# Reading a nanobody interface on a heme-binding protein

The surface this nanobody covers, on a heme-binding protein from Pseudomonadota, is built around a largely hydrophobic strand. Beside it lie an alanine-rich helix and a more polar region of helices and loops bearing lysine, aspartate and arginine.

Target sequence: MSSKPVLTLDDARRIAAAAETEAQANGWKVTIAVADDGGHLLYLQRTHDTKFGSVETAIMKAHAAVAFQYATKDSETAVQTGRLIHLALPGVIPAEGGVPLLRDGVVIGGLGISGVRATQDGQIAAAGAAAL

Starting nanobody: EVQLVESGGGLVQPGGSLRLSCAASGFTDYINSMSWVRQAPGKGLEWVATILVFVGITYYVDSVKGRFTISRDNAKKSLYLQMNSLRAEDTAVYYCAAGSGFARIYRGGFDYRGQGTLVTVSS

Co-folded model of the target and the binder:
């Protein structure tokens, strides 16, 4: 390949807005993190009353989704089914809420959600990813 | 190893519909994503759609968005592609592909790919 799609800040804001809409519709308060294709933070938002621990967790979920090119639910499932090595691998976060963002079949970034239950974080992530 | 077998191809008129199936067998526990790719006569492989197995999130190439739906039956470990509003340019051999990461699909290599099923859209 001679070129790769790039996730822009405008893209990240659109993704975060869609995730925020889903969270607000359910009364959920979360941190939303968008990472670029290098796994580095591109955009972060948090409502002021979301628990502080969700900030680093959302960032880690977005990063892991890019670094391992899968949803963080994959690692959660692996742990739940006895593949405990996922607890020891550097950069893995075995909790639903992180998803890779794809354009033309290529991972161009990651979205990470934290602040409510893992399944709810995942629901918010799916809504954000759909706006890509 | 994973074995993938596609079915459901055939001849259909423009505007028609087809549903492709892909049966997966073998060690499928480590498959993180499943995809449809296609090859039109005399052309290279084109990515069509991907489903993220554990979260169900789907992505599509722009040319099929709104017309094609990728889905998976987790119990049967079967992948589907519902193709509606078919056009002549959708004529291709359609392959089911699976892997542990998306980058391998676009580097010209899949962990696993089936033998394909031919879809012909013609009057």

Every structure and binding outcome described here comes from computation, not from measurement. Residues are numbered sequentially along each chain, without an antibody numbering scheme. Each variant is made from the running best, initially the starting nanobody, and compared with it.

## Val55Trp + Tyr59Ile

In the binder's CDR2, Val55 rests against target Ala71 and Lys73, while Tyr59 hydrogen-bonds to the backbone of target Pro100 and leans on Leu102. What happens when they become tryptophan and isoleucine?

The predicted effect is strongly negative, and the nanobody has no reliable placement. Isoleucine cannot make tyrosine's hydrogen bond, and tryptophan may be too large for valine's space; either could be responsible.

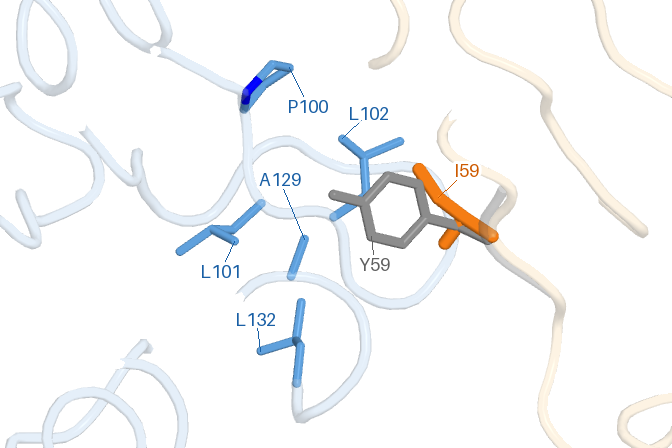
Tyr59Ile is overlaid on the earlier pose, with the old side chain gray, the new one orange, and target Pro100, Leu101 and Leu102 blue. Each close-up shows one of several predicted models, with close polar atoms joined by dashes; some don't hold up in repeat predictions, and the text doesn't count them.

## Asp29Trp + Tyr59Met

Binder Asp29, in CDR1, has no lasting contact with the target. How does tryptophan fare there, with methionine replacing Tyr59 against target Pro100 and Leu102?

This pair has a large negative predicted effect, leaving the binding mode uncertain. Since only Tyr59 holds a steady contact to begin with, losing its ring and hydroxyl is the likelier cause.

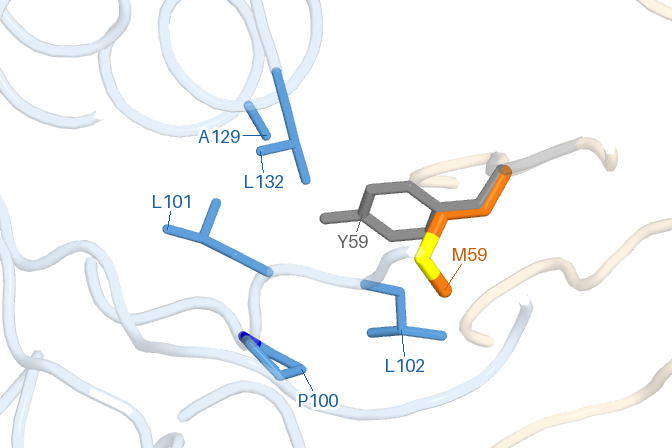
Tyr59Met is laid onto the earlier pose beside target Pro100, Leu101 and Leu102.

## Asn32Ile

Asn32 of CDR1 touches target Asp74 and hydrogen-bonds to it. What does isoleucine, similar in size but nonpolar, do here?

Its predicted effect is negative, and no dependable pose emerges. A branched hydrocarbon offers a carboxylate no hydrogen bond and may also screen it from water.

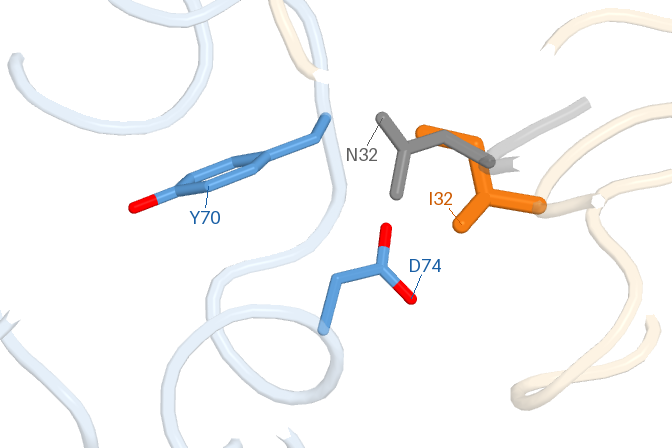
Asn32Ile is shown with target Tyr70 and Asp74.

## Thr50Met + Leu52Val

Two CDR2 residues meet the target's strand: Thr50 at Leu102, and Leu52 at Pro100. What if the first lengthens to methionine and the second shortens to valine?

The predicted effect is sharply negative, and the complex cannot be modelled with confidence. Methionine may crowd the strand or valine may leave a gap, but the pair does not separate these possibilities.

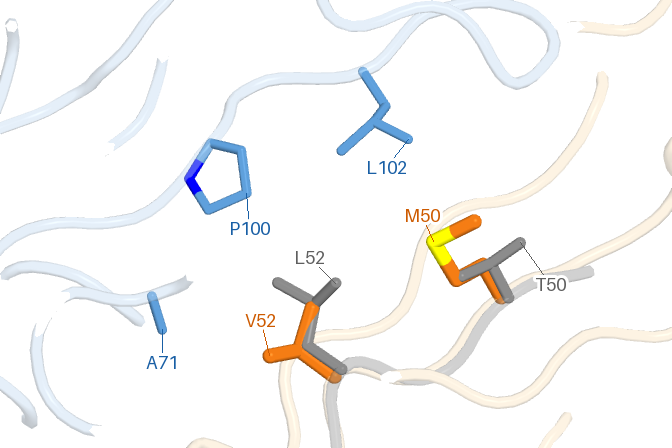
Thr50Met + Leu52Val appears with target Ala71, Pro100 and Leu102.

## Val55Tyr

How does tyrosine alone compare with binder Val55 against target Ala71 and Lys73?

The predicted effect is strongly negative. There is no trustworthy pose to inspect, but this result and the earlier tryptophan variant both fit a space too tight for an aromatic ring.

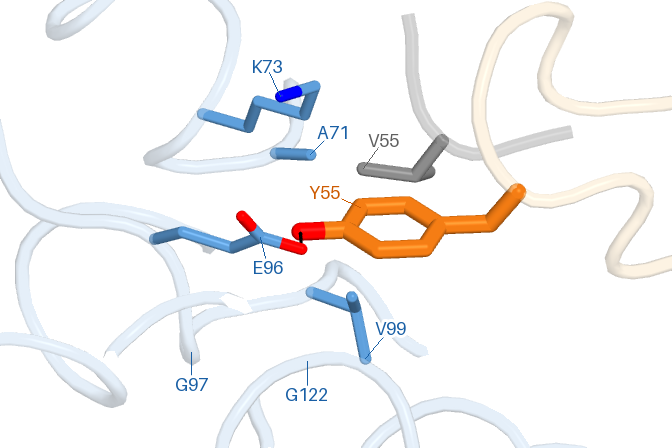
Val55Tyr is drawn among target Ala71, Lys73, Glu96 and Val99.

## Ile57Leu + Tyr106Asp

Ile57 of CDR2 sits against target Val99, Ala126 and Ala129, whereas Tyr106 of CDR3 only grazes target Gly105 and Val106. What follows from leucine at 57 and aspartate at 106?

The predicted effect is about neutral, so the running best stands. Leucine keeps the same hydrophobic partners. Binder Asp106 hydrogen-bonds to target Gln69 and touches Val106, and binder Ile105 gains a backbone hydrogen bond to Gln69 and packing against target Gln69 and Val107. These added contacts leave the lack of improvement unexplained.

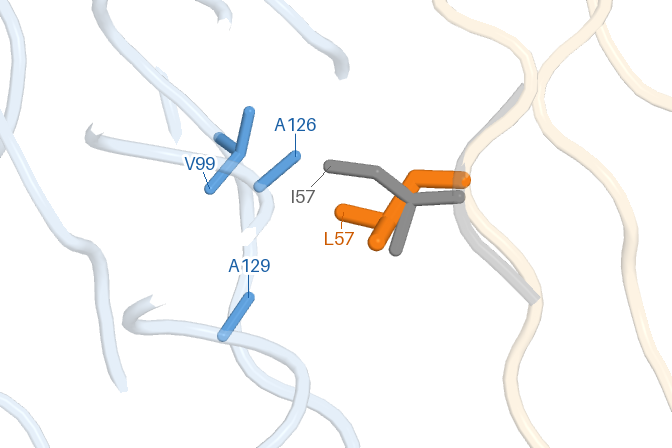
Ile57Leu is shown with target Val99, Ala126 and Ala129.

## Asp29Ile + Tyr106Glu

Suppose binder Asp29, which has no steady partner, becomes isoleucine, and Tyr106, at the edge of target Gly105 and Val106, becomes glutamate. Which way does the prediction move?

The effect comes out negative. Neither new residue holds a contact, so the interface offers little explanation, and neither mutation can be singled out.

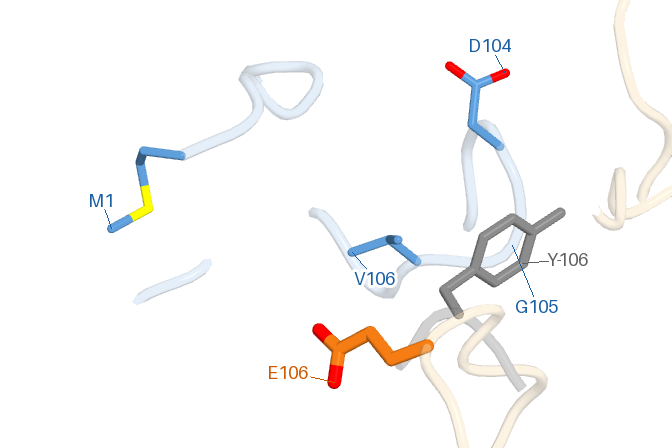
Tyr106Glu appears with target Asp104, Gly105 and Val106.

## Phe54Ile + Tyr59Phe

Phe54 of CDR2 lies against target Asp74. What happens if it becomes isoleucine while binder Tyr59, bonded to the backbone of target Pro100, becomes phenylalanine?

A large negative effect is predicted, with no settled pose. Phenylalanine keeps the ring and lacks only the hydroxyl, which suggests that the hydrogen bond matters, although isoleucine at 54 may contribute.

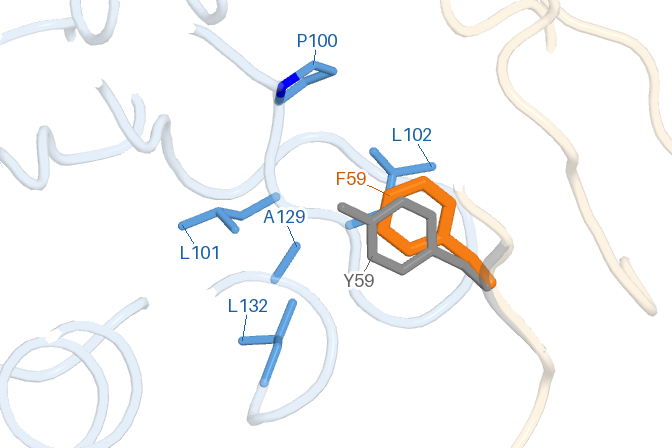
Tyr59Phe is superimposed on the earlier pose near target Pro100, Leu102 and Leu132.

## Tyr59Lys + Phe102Pro

Binder Phe102, in CDR3, makes no consistent contact. How does proline there combine with lysine in place of Tyr59 on the target's strand?

The predicted effect is heavily negative, and the binder's position is unresolved. Lysine can donate hydrogen bonds, but its charge probably suits this hydrophobic strand poorly. Proline could also distort CDR3.

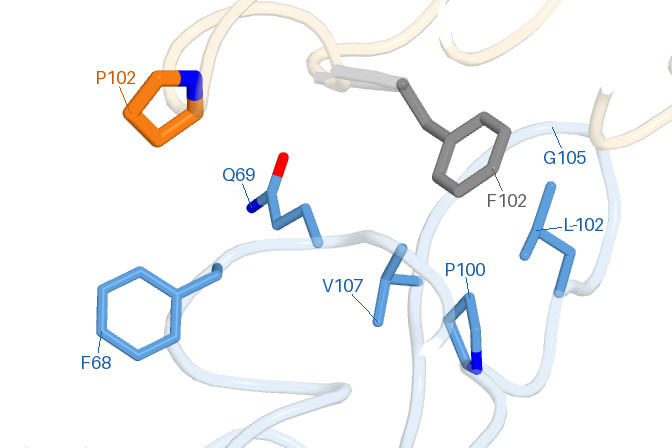
Phe102Pro is laid onto the earlier pose with target Phe68, Gln69, Pro100 and Leu102.

## Tyr59Asp + Gly101Met

Gly101 of CDR3 also lacks a steady partner. What comes of making it methionine while aspartate replaces binder Tyr59 at target Pro100 and Leu102?

Together they have a strongly negative predicted effect and give no convincing pose. Short, charged aspartate is unlikely to reproduce tyrosine's reach or packing, which could mask whatever the methionine does.

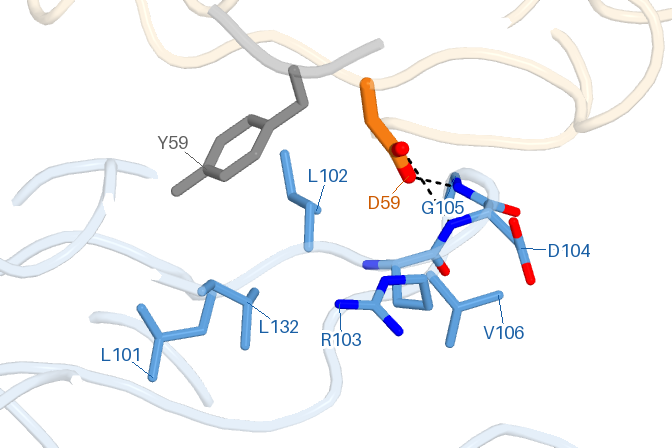
Tyr59Asp is drawn with target Leu101, Leu102, Arg103 and Asp104.

## Phe54Ser + Ile57Met

Here serine replaces binder Phe54 at target Asp74, and methionine replaces binder Ile57 at target Val99, Ala126 and Ala129. How does this variant compare?

The predicted effect is roughly neutral, and neither mutation is carried forward. Ser54 touches target Lys73 and hydrogen-bonds to Asp74, but binder Asn32 loses its own bond to that aspartate. Met57 keeps Val99 and Ala126 while giving up Ala129. Gains and losses may cancel.

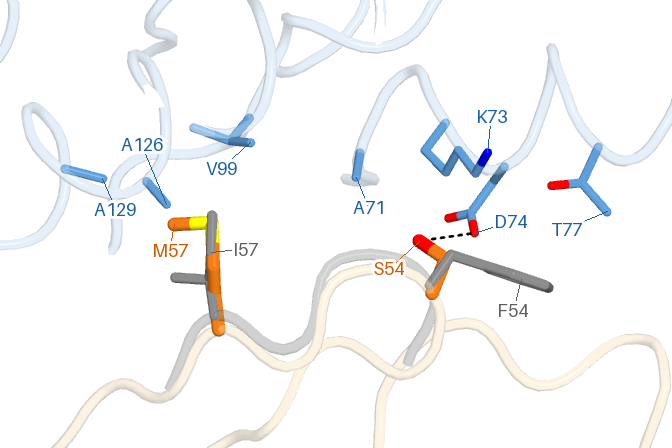
Phe54Ser + Ile57Met is shown with target Lys73, Asp74, Val99, Ala126 and Ala129.

## Phe54Met + Tyr59Asn

What about methionine for binder Phe54, beside target Asp74, together with asparagine for Tyr59 on the target's strand?

The predicted effect is negative, and the pose is uncertain. Asparagine can form hydrogen bonds, but it is probably too short to reach the backbone as tyrosine does.

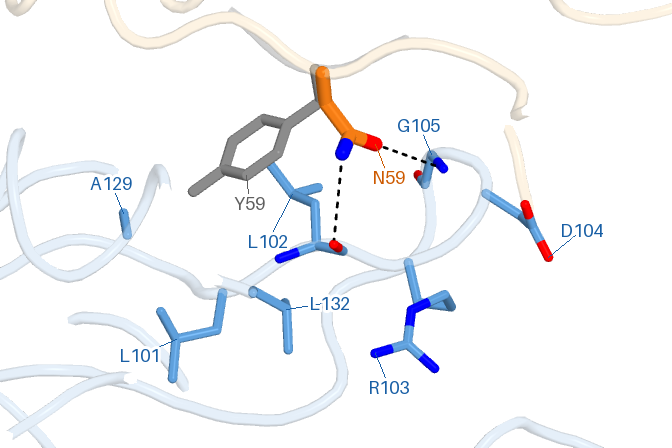
Tyr59Asn appears with target Leu101, Leu102, Ala129 and Leu132.

## Tyr106Ser

Binder Tyr106 only brushes target Gly105 and Val106. What does serine do in its place?

The predicted effect is positive, and this variant becomes the running best. Ser106 settles against target Val106, perhaps because a small side chain lets CDR3 sit more comfortably at this edge.

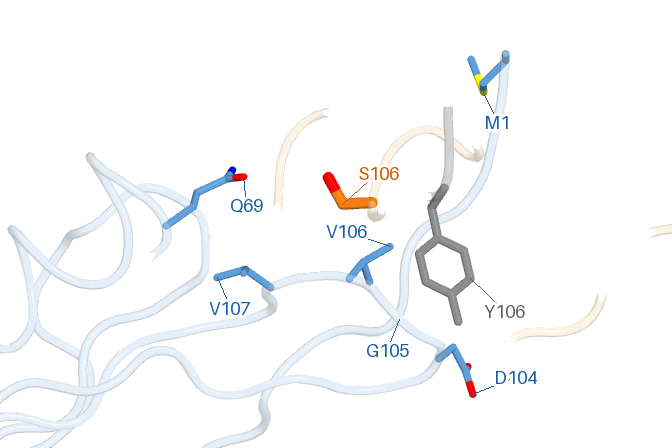
Tyr106Ser is drawn with target Gln69, Gly105, Val106 and Val107.

## Tyr30Asp + Gly101Ser

In the running best, Tyr30 of CDR1 leans on target Arg83, and binder Gly101 just reaches target Gln69. How do aspartate at 30 and serine at 101 fare?

Their predicted effect is negative. Neither makes a steady contact, so aspartate forms no lasting salt bridge with the arginine. Losing the tyrosine's broad packing surface is a plausible cause, though serine may share responsibility.

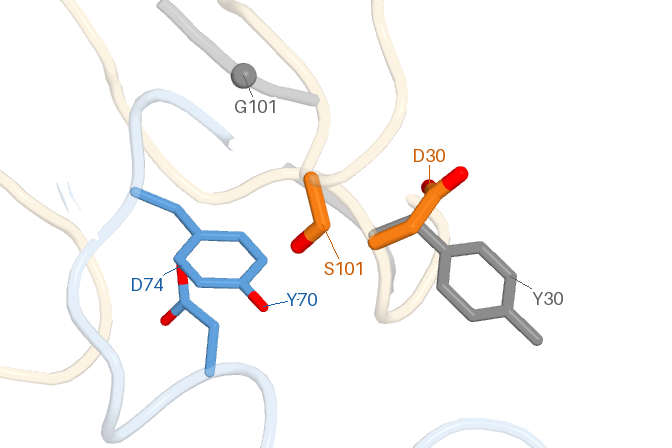
Tyr30Asp + Gly101Ser is shown near target Tyr70 and Asp74, with the old binder laid onto the new pose.

## Val55Ile + Ser106Asn

Binder Val55 contacts target Ala71 and Lys73, and binder Ser106 contacts target Val106. What if each grows a little, to isoleucine and asparagine?

A negative effect is predicted. Ile55 keeps Lys73 but trades Ala71 for target Glu96, and Asn106 scarcely meets Val106. Elsewhere, binder Asn32 loses its contact with target Tyr70 and its bond to Asp74, while binder Ile57 loses target Ala129. The extra bulk may nudge neighbouring residues out of place.

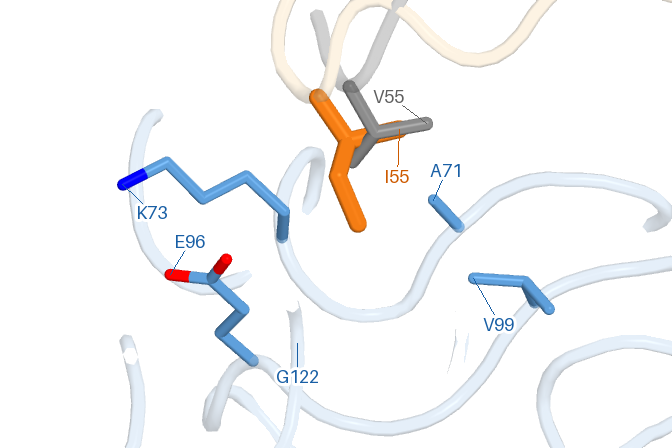
Val55Ile appears among target Ala71, Lys73, Glu96 and Val99.

## Asn32Ser + Phe54Ser

Binder Asn32 touches target Tyr70 and hydrogen-bonds to Asp74, against which binder Phe54 also rests. What happens when both become serine?

The predicted effect is positive, and both serines join Ser106 in the running best. The pose shifts: Ser54 meets target Lys73 and hydrogen-bonds to Asp74, while Ser32 only skims target Gln69, Tyr70 and Asp74. A hydroxyl plausibly suits the carboxylate better than a phenyl ring does. Yet Phe54Ser + Ile57Met is neutral, so the benefit seems to depend on the accompanying residues.

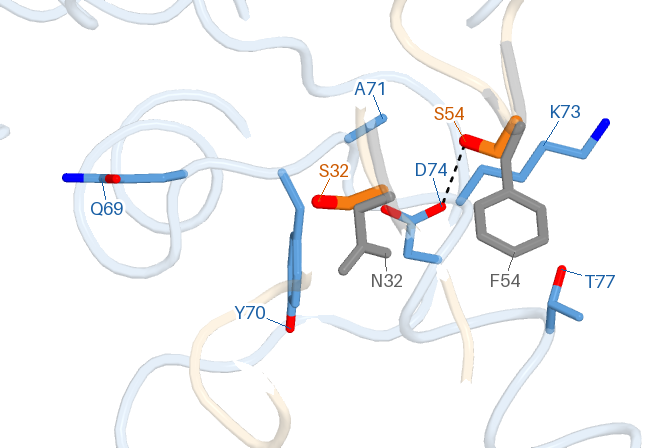
Asn32Ser + Phe54Ser is drawn with target Gln69, Tyr70, Lys73 and Asp74.

## Gly99Asn + Gly101Met

In CDR3, Gly99 has no stable contact, and Gly101 now lightly touches target Phe68 and Tyr70. What do asparagine at 99 and methionine at 101 bring?

They have a positive predicted effect, and both enter the running best. Met101 lies against target Tyr70, Asp74 and Ala78; binder Ser32 gains packing with Tyr70, and binder Phe102 with target Arg83. Methionine probably fills space that glycine leaves empty. Asn99 has no steady partner but might help shape the loop, so the credit belongs to the pair.

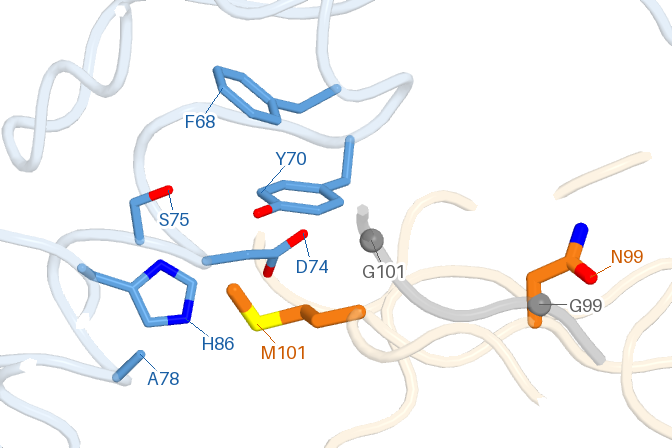
Gly99Asn + Gly101Met is shown with target Phe68, Tyr70, Asp74 and Ala78.

## Met101Tyr

How does tyrosine compare with binder Met101 against target Tyr70, Asp74 and Ala78?

The predicted effect is strongly negative, so methionine stays. Tyr101 keeps those partners and adds target His86, so the contacts alone do not explain the result. A rigid ring may fit with more strain than a flexible chain.

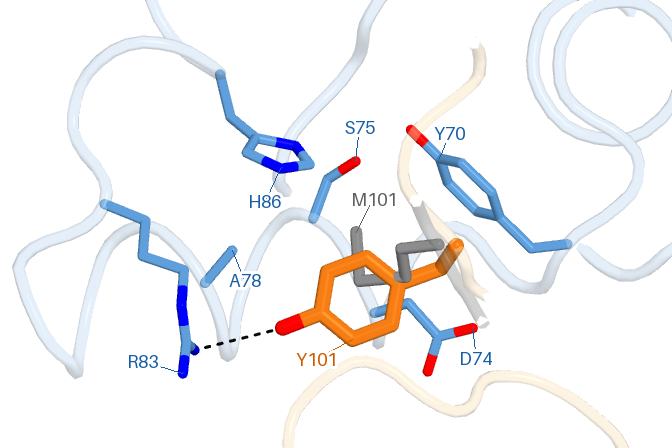
Met101Tyr appears with target Tyr70, Asp74, Ala78 and His86.

## What this target wants from a binder

The best design overall carries Asn32Ser + Phe54Ser + Gly99Asn + Gly101Met + Tyr106Ser. Relative to the start, the predicted effect is strongly positive, and the interface is modelled with confidence.

Final nanobody: EVQLVESGGGLVQPGGSLRLSCAASGFTDYISSMSWVRQAPGKGLEWVATILVSVGITYYVDSVKGRFTISRDNAKKSLYLQMNSLRAEDTAVYYCAANSMFARISRGGFDYRGQGTLVTVSS

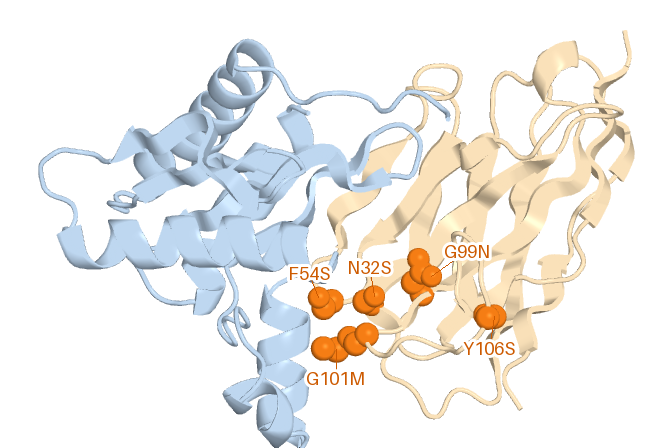
The final complex has the target in pale blue and the binder in pale orange, with side chains that differ from the start as orange spheres.

On the hydrophobic side, the predictions favor keeping CDR2's original contacts. Binder Tyr59 hydrogen-bonds to the backbone of target Pro100 and lies against Leu101, Leu102 and Leu132. Every variant replacing it fares worse, although each carries a second mutation. Binder Thr50 and Leu52 cover target Leu102 and Pro100, and framework Trp47 covers target Asp104 and Gly105. Binder position 55 does best with compact valine, while 57 appears to accept isoleucine, leucine or methionine.

Around target Asp74, the predictions favor serines together at binder positions 32 and 54, along with Tyr30, which in the final model hydrogen-bonds to Asp74 and touches target Thr77. In CDR3 they favor flexible Met101 paired with Asn99, and small Ser106, with Phe102 resting on target Arg83.

They disfavor aromatic rings at binder positions 55 and 101, isoleucine at 32, and the pairs that remove Tyr59 or Tyr30 or resize Thr50 and Leu52. Additional contacts do not by themselves improve predicted binding; each side chain's size and chemistry appear to matter more.